A tryptophan on a β-strand, flanked by other aromatic residues and by polar loops, is the landmark of the site considered here. It belongs to a KOW domain-containing protein from the Caudoviricetes, the target of a 66-residue minibinder.

Target sequence: MTKFKTGDRVVVARGSNAKLGCKGEVTHYGSVQGTVFVLLDGDTPNNLRWFYEESLDLLVDTPETAPFNLCPKQLAVLEAATELSEARIKFEKALDALNNKQ

Starting binder: SSARALAILRIIARAAADGSMSKRQFRRAYRLFKRLFPNEEKFILDLKGMGRTFYDVDDMDAAPDD

Modelled complex:
């Protein structure tokens, strides 16, 4: 099982090397299990760096752009509210139809 | 033979990542690896990548200054 895939943005978060703190993009896995080649920002594509997976963290957007997630109970409430709203509209339309005379 | 080469590659990788192998030792290991396993092109690419990562050697095949 691989921790990363091609194209993932990563940062060198651990390890005893001069690239600590550098950011880059994962290209492919190396010959040793759990190792990856990364194109660090500013390097040419011919100069891929080699890292253990454990040395890297996935870069994600800040909380201000984090995805909005609902738990199962919250989803159930939204679905129920939608159904109630639709039922109310149907009831009001039926009442209108009944009350119209001529 | 590829299994033996991979086992040696794993040893070199761990030593480089640990900081227990000097740049000079790594260059010697690289040259020996190429001599012993000249047809293991993928493993040699891994070693070149390690050289860039841990020792800032852009071209492992270039002659050293010593």
């Amino acid at each position: 099982m691989t921790k990363f895939k091609t194209g993932d943005r990563v940062v060198v978060a651990r390890g005893s090397n001069a690239k600590l703190g550098c950011k880059g993009e994962v290209t492919h896995y190396g010959s040793v299990q759990g190792t990856v080649f990364v194109l660090l920002d500013g390097d040419t594509p011919n100069n891929l760096r080699w890292f253990y997976e454990e040395s890297l963290d996935l870069l994600v957007d800040t909380p201000e752009t984090a995805p909005f997630n609902l738990c199962p109970k919250q989803l159930a409430v939204l679905e129920a509210a939608t159904e109630l709203s639709e039922a109310r509209i149907k009831f009001e339309k039926a009442l209108d139809a009944l009350n119209n005379k001529q | 033979s590829s299994a033996r080469a991979l086992a040696i590659l794993r040893i070199i990788a761990r030593a480089a990542a640990d900081g227990s192998m000097s740049k000079r030792q790594f260059r010697r290991a690289y040259r020996l690896f190429k001599r012993l396993f000249p047809n293991e092109e993928k493993f040699i690419l891994d070693l070149k990548g390690m050289g860039r990562t841990f020792y800032d050697v852009d071209d492992m095949d270039a002659a050293p200054d010593d």

All structures and binding outcomes below are computational estimates, and none has been measured. The tryptophan is target W50, and the binder approaches it with helices 1 and 3. Every edit is to the binder, and each design is compared with its parent, the best design up to that point.

## Design 1: A13I, R52H

Binder A13, in helix 1, rests against target W50. R52, in helix 3, hydrogen-bonds to target N47 and the backbone of N46 and L48, and also engages R49. Together, A13I and R52H appear to impair predicted binding. The variant cannot be placed reliably, so its contacts are unknown. Histidine may lack the reach of arginine, or isoleucine may crowd the tryptophan.

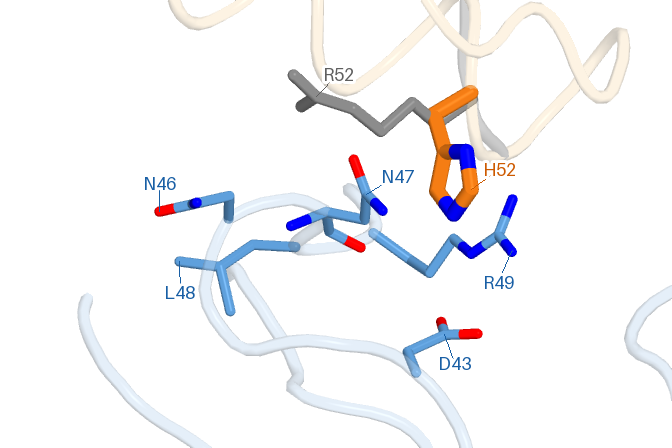
R52H overlaid on the parent's pose near target N46 to R49, with the old side chain gray, the new one orange and target residues blue. Each close-up shows one of several predicted models, with close polar atoms joined by dashes; the discussion ignores those that don't recur across predictions.

## Design 2: L6F, L9I

Both leucines lie in helix 1, where L6 grazes target S31 and V32, and L9 leans on V32. The computed verdict on L6F with L9I is detrimental. No dependable pose emerges. Both replacements are hydrophobic, so shape may matter here as well as polarity.

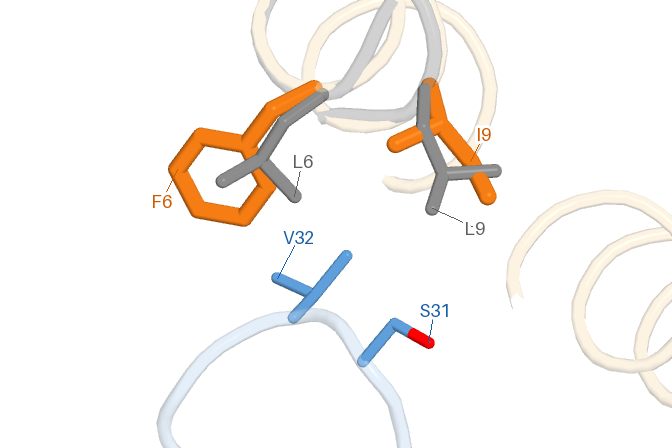
L6F and L9I on the parent's pose, beside target S31 and V32.

## Design 3: R14Q, T53I

R14, in helix 1, lies against target Y52. T53, in helix 3, meets target W50 and F51 and hydrogen-bonds to the W50 backbone. When R14Q and T53I are introduced, the modelled complex is weaker and its geometry uncertain. Isoleucine lacks threonine's hydroxyl and may forfeit that bond, though glutamine could share the blame.

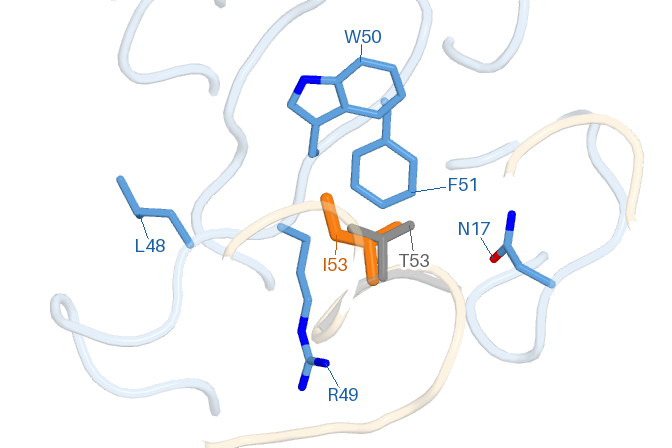
T53I on the parent's pose, near target N17, W50 and F51.

## Design 4: L9F, D18L, R52E, D56E

L9 touches target V32, D18 in helix 1 has no steady partner, R52 holds the target's N46–L48 loop, and the binder loop residue D56 forms salt bridges with target K19 and R49. Predicted affinity for the variant with all four edits goes down. Its contacts are unresolved, but R52E is a plausible cause, since a carboxylate cannot donate hydrogen bonds to backbone carbonyls.

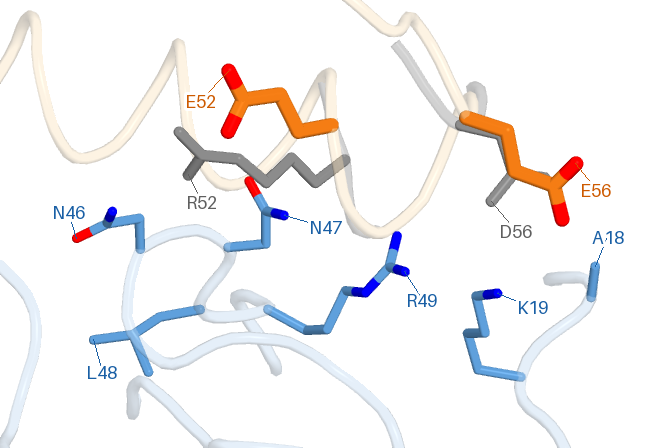
R52E and D56E on the parent's pose, with target K19 and N46 to R49.

## Design 5: A13L, D46N

A13 faces target W50. D46, in helix 3, nestles among target G30, S31, F37 and W50, hydrogen-bonding to W50 and to both the side chain and backbone of S31. With A13L and D46N, the binder is seemingly weaker in the model, which finds no convincing placement. Asparagine keeps aspartate's size but loses its charge and trades an acceptor for a donor. Leucine may also be too large beside W50.

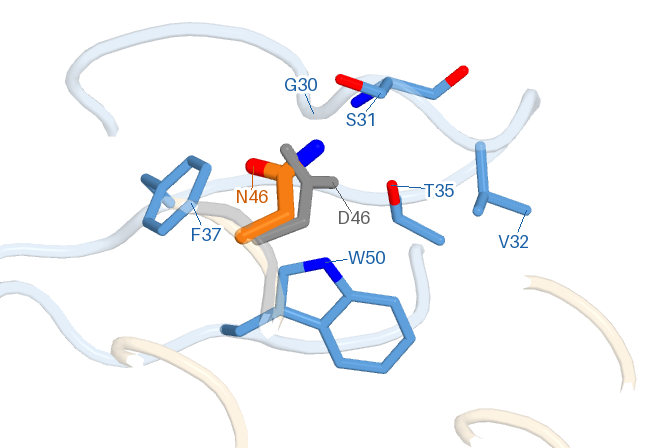
D46N on the parent's pose, among target G30, S31, F37 and W50.

## Design 6: D46Q, R52K

D46 bonds to target S31 and W50, and R52 to the target's N46–L48 loop. In the D46Q and R52K variant, the predicted association is weaker than in the parent. The pose is undetermined. Glutamine is longer than aspartate and neutral, while lysine keeps arginine's charge without its broad, planar array of donors. Either could disturb the bonding.

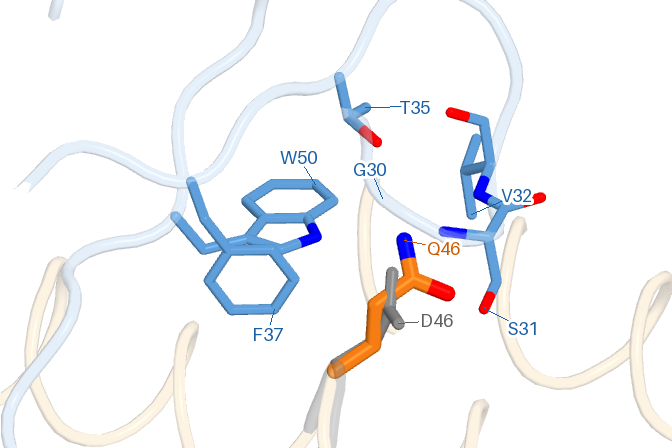
D46Q on the parent's pose, beside target S31, F37 and W50.

## Design 7: L6Q, L9E, R14A, D46I

L6 and L9 border target V32, R14 meets target Y52, and D46 bonds to target S31 and W50. The four edits appear to impair modelled binding, leaving no trustworthy arrangement. Polar side chains probably suit the valine poorly, and isoleucine cannot supply aspartate's hydrogen bonds, but these effects cannot be separated.

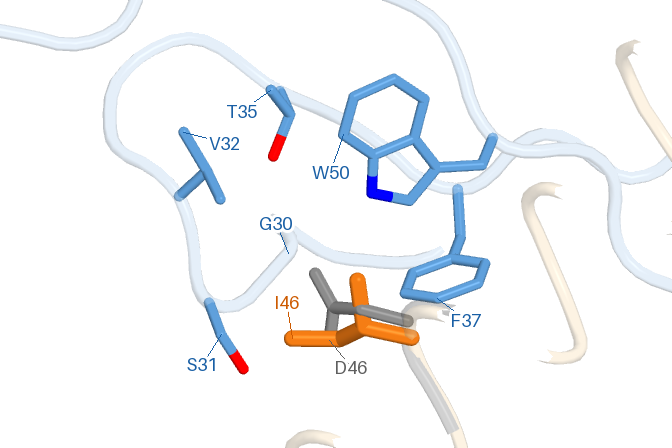
D46I on the parent's pose, near target S31, F37 and W50.

## Design 8: L9A, A17I

In helix 1, L9 covers target V32 and A17 sits against target Y52. The pairing of L9A and A17I is predicted to be detrimental. With no settled pose, the reason is conjectural: alanine may leave a gap at the valine, while isoleucine may push against the tyrosine.

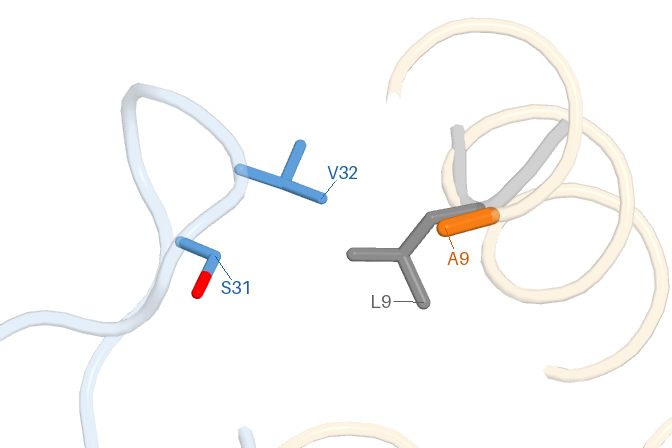
L9A on the parent's pose, next to target S31 and V32.

## Design 9: L6K, R52D

L6 only brushes target S31 and V32, whereas R52 reaches across the target's N46–L48 loop. Once L6K and R52D are introduced, the computed complex is weaker and poorly defined. The short, acidic aspartate is the likelier culprit, although lysine is not tested alone.

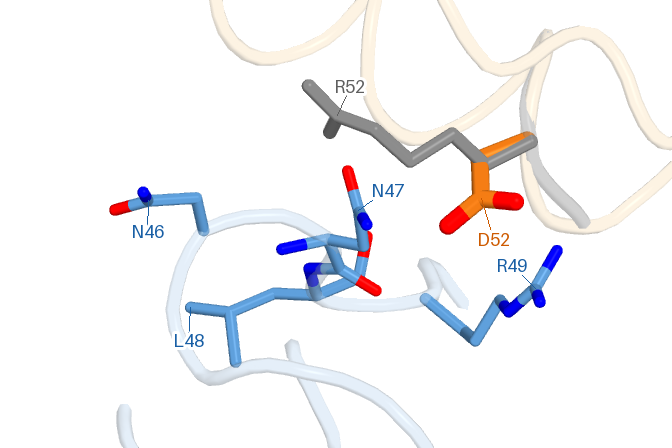
R52D on the parent's pose, facing target N46 to R49.

## Design 10: L9Q, D58K

L9 contacts target V32, and D58, in the binder's final loop, skims target N47. Predicted affinity falls with L9Q and D58K, and the binder's position is unclear. Glutamine may be a poor partner for valine, and the charge reversal at position 58 may contribute.

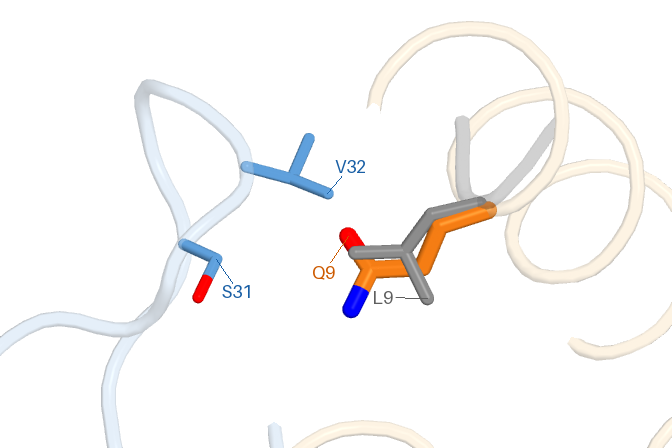
L9Q on the parent's pose, beside target S31 and V32.

## Design 11: R14Y, D46F, R52K, D58P

R14 lies on target Y52, D46 bonds to target S31 and W50, R52 grips the target's N46–L48 loop, and D58 grazes target N47. As modelled, the four-edit variant seems a weaker binder. No credible pose is obtained. Phenylalanine probably fits badly where a small carboxylate accepted hydrogen bonds, though the other edits may add to the loss.

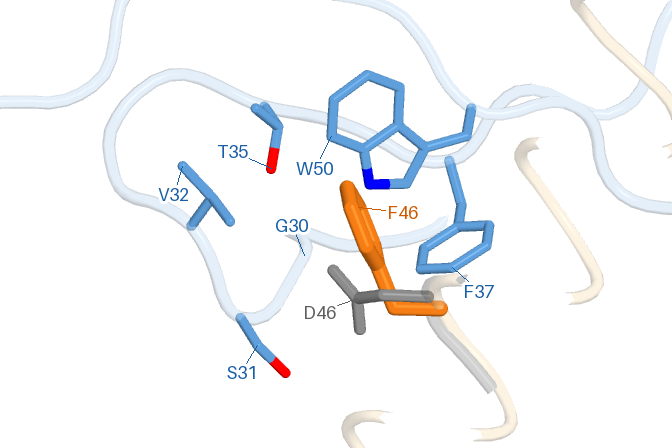
D46F on the parent's pose, among target G30, S31, F37 and W50.

## Design 12: K42L, L45N, G51A, D58P

In helix 3, K42 brushes target S31, L45 brushes target F37, and G51 has no steady partner. D58 skims target N47. With these four edits, the predicted association is far stronger than in the parent, and this design becomes the new parent.

L42, N45 and P58 keep the same faint contacts, and A51 gains none. The new interaction is elsewhere: a backbone-to-backbone hydrogen bond between the unedited binder G49 and target W50. Alanine and proline both restrict backbone motion and may help position this stretch, but no single edit can be credited.

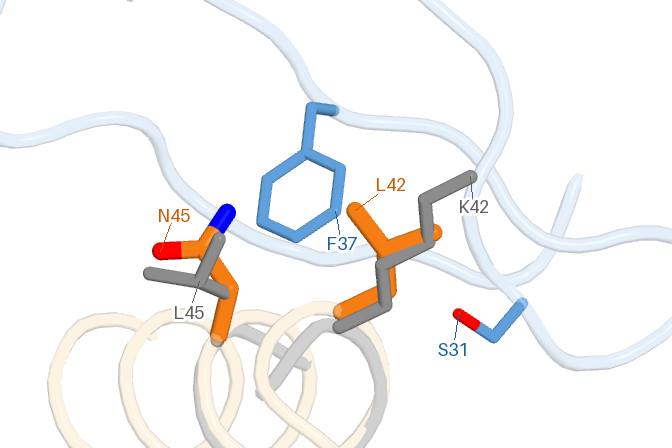
K42L and L45N, with target S31 and F37.

## Design 13: R14M, R52F

In the new parent, R14 only grazes target Y52, while R52 still bonds to the target's N46–L48 loop and to R49. R14M with R52F appears to impair predicted binding severely. The variant has no reliable pose. A phenyl ring cannot reproduce the side-chain hydrogen bonds of arginine, which probably matters more than the marginal contact at position 14.

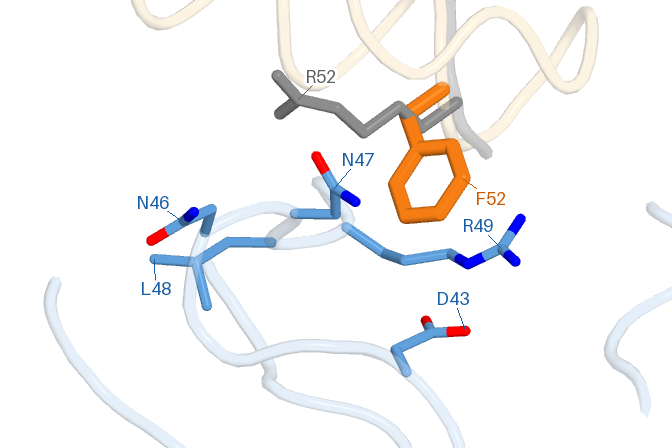
R52F near target N46 to R49.

## Design 14: E41P, A63D

Neither E41, in helix 3, nor A63, in the binder's tail, makes steady contact with the target. The computed verdict on E41P with A63D is beneficial, and both edits are carried into the next parent. P41 and D63 also stay clear of the target, so contacts do not explain the gain. An effect on the binder's own conformation is possible.

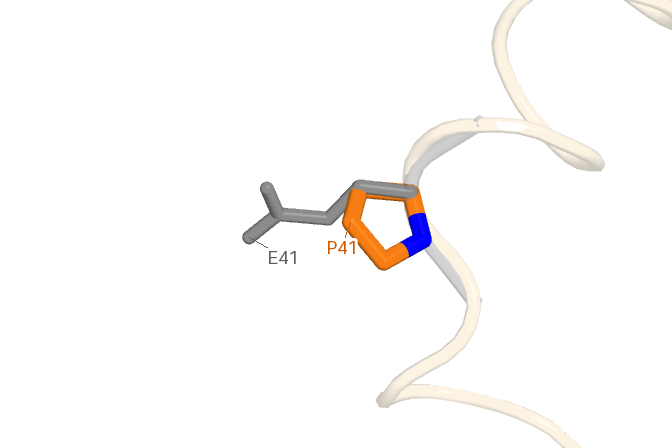
E41P, with the previous binder overlaid on the new pose and no target residue close enough to draw.

## Design 15: A13E, R52M

A13 rests on target W50, and R52 bonds to the target's N46–L48 loop. When A13E and R52M are introduced, the modelled complex is much weaker and cannot be placed with confidence. Methionine offers length without hydrogen-bond donors, and glutamate would press a larger, charged group against the tryptophan.

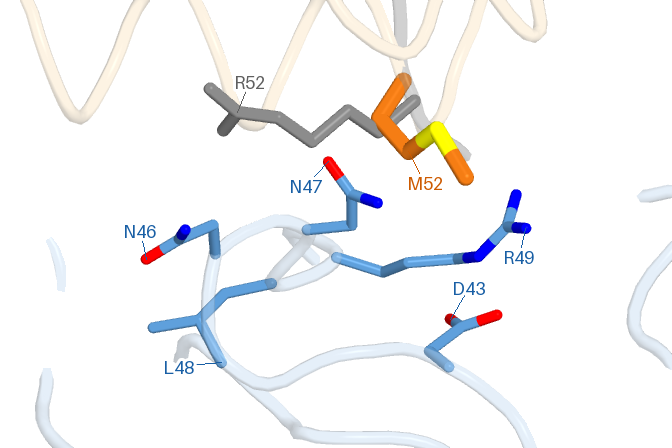
R52M beside target N46 to R49.

## Design 16: R10F, M50Y

R10, in helix 1, lies against target V32, and binder M50, in helix 3, against target W50. Predicted affinity for the R10F and M50Y variant drops sharply. Its contacts remain undefined. Rigid rings may fail to follow surfaces that the flexible arginine and methionine can accommodate.

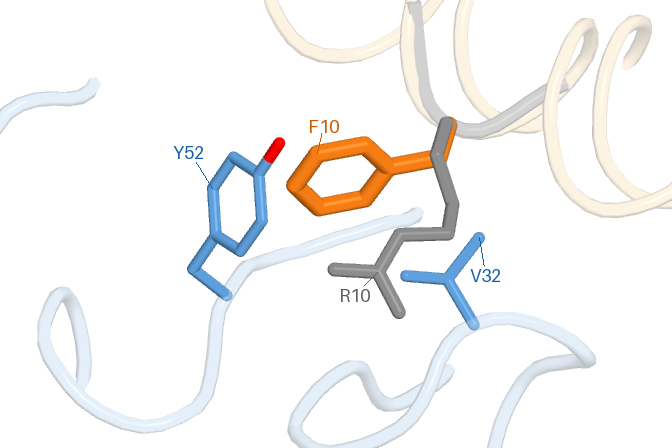
R10F on the parent's pose, with target V32 and Y52.

## What the predictions favor

The best design overall is design 14, which carries E41P, K42L, L45N, G51A, D58P and A63D. It has a confidently modelled interface and is predicted to bind far better than the start.

Final binder: SSARALAILRIIARAAADGSMSKRQFRRAYRLFKRLFPNEPLFINDLKGMARTFYDVPDMDADPDD

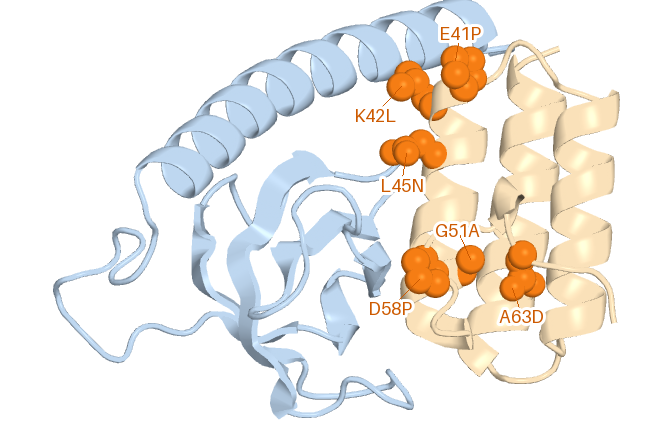
The final complex, with the target pale blue, the binder pale orange and side chains that differ from the start as orange spheres.

The predictions favor a binder that surrounds target W50, using a small A13, a flexible M50, an aromatic F54 and the hydroxyl-bearing T53, which bonds to the tryptophan's backbone. Polar contacts flank this core. Binder D46 offers a short carboxylate to target S31 and W50, R52 offers a long hydrogen-bond donor to the target's N46–L48 loop, and the acidic D56 pairs with target K19 and R49. At the edges, binder L6, L9 and R10 cover target V32, F43 meets target S31, and the small A17 lies against target Y52.

Every design that replaces binder L9, A13, D46 or R52 is predicted to fare worse, even with conservative substitutions, although each carries other edits too. The predictions therefore argue against added bulk beside target W50, polar groups at binder position 9, and loss of the hydrogen-bonding groups at positions 46 and 52. They favor keeping the core intact and editing the periphery of helix 3 and the tail, where both computed gains arise.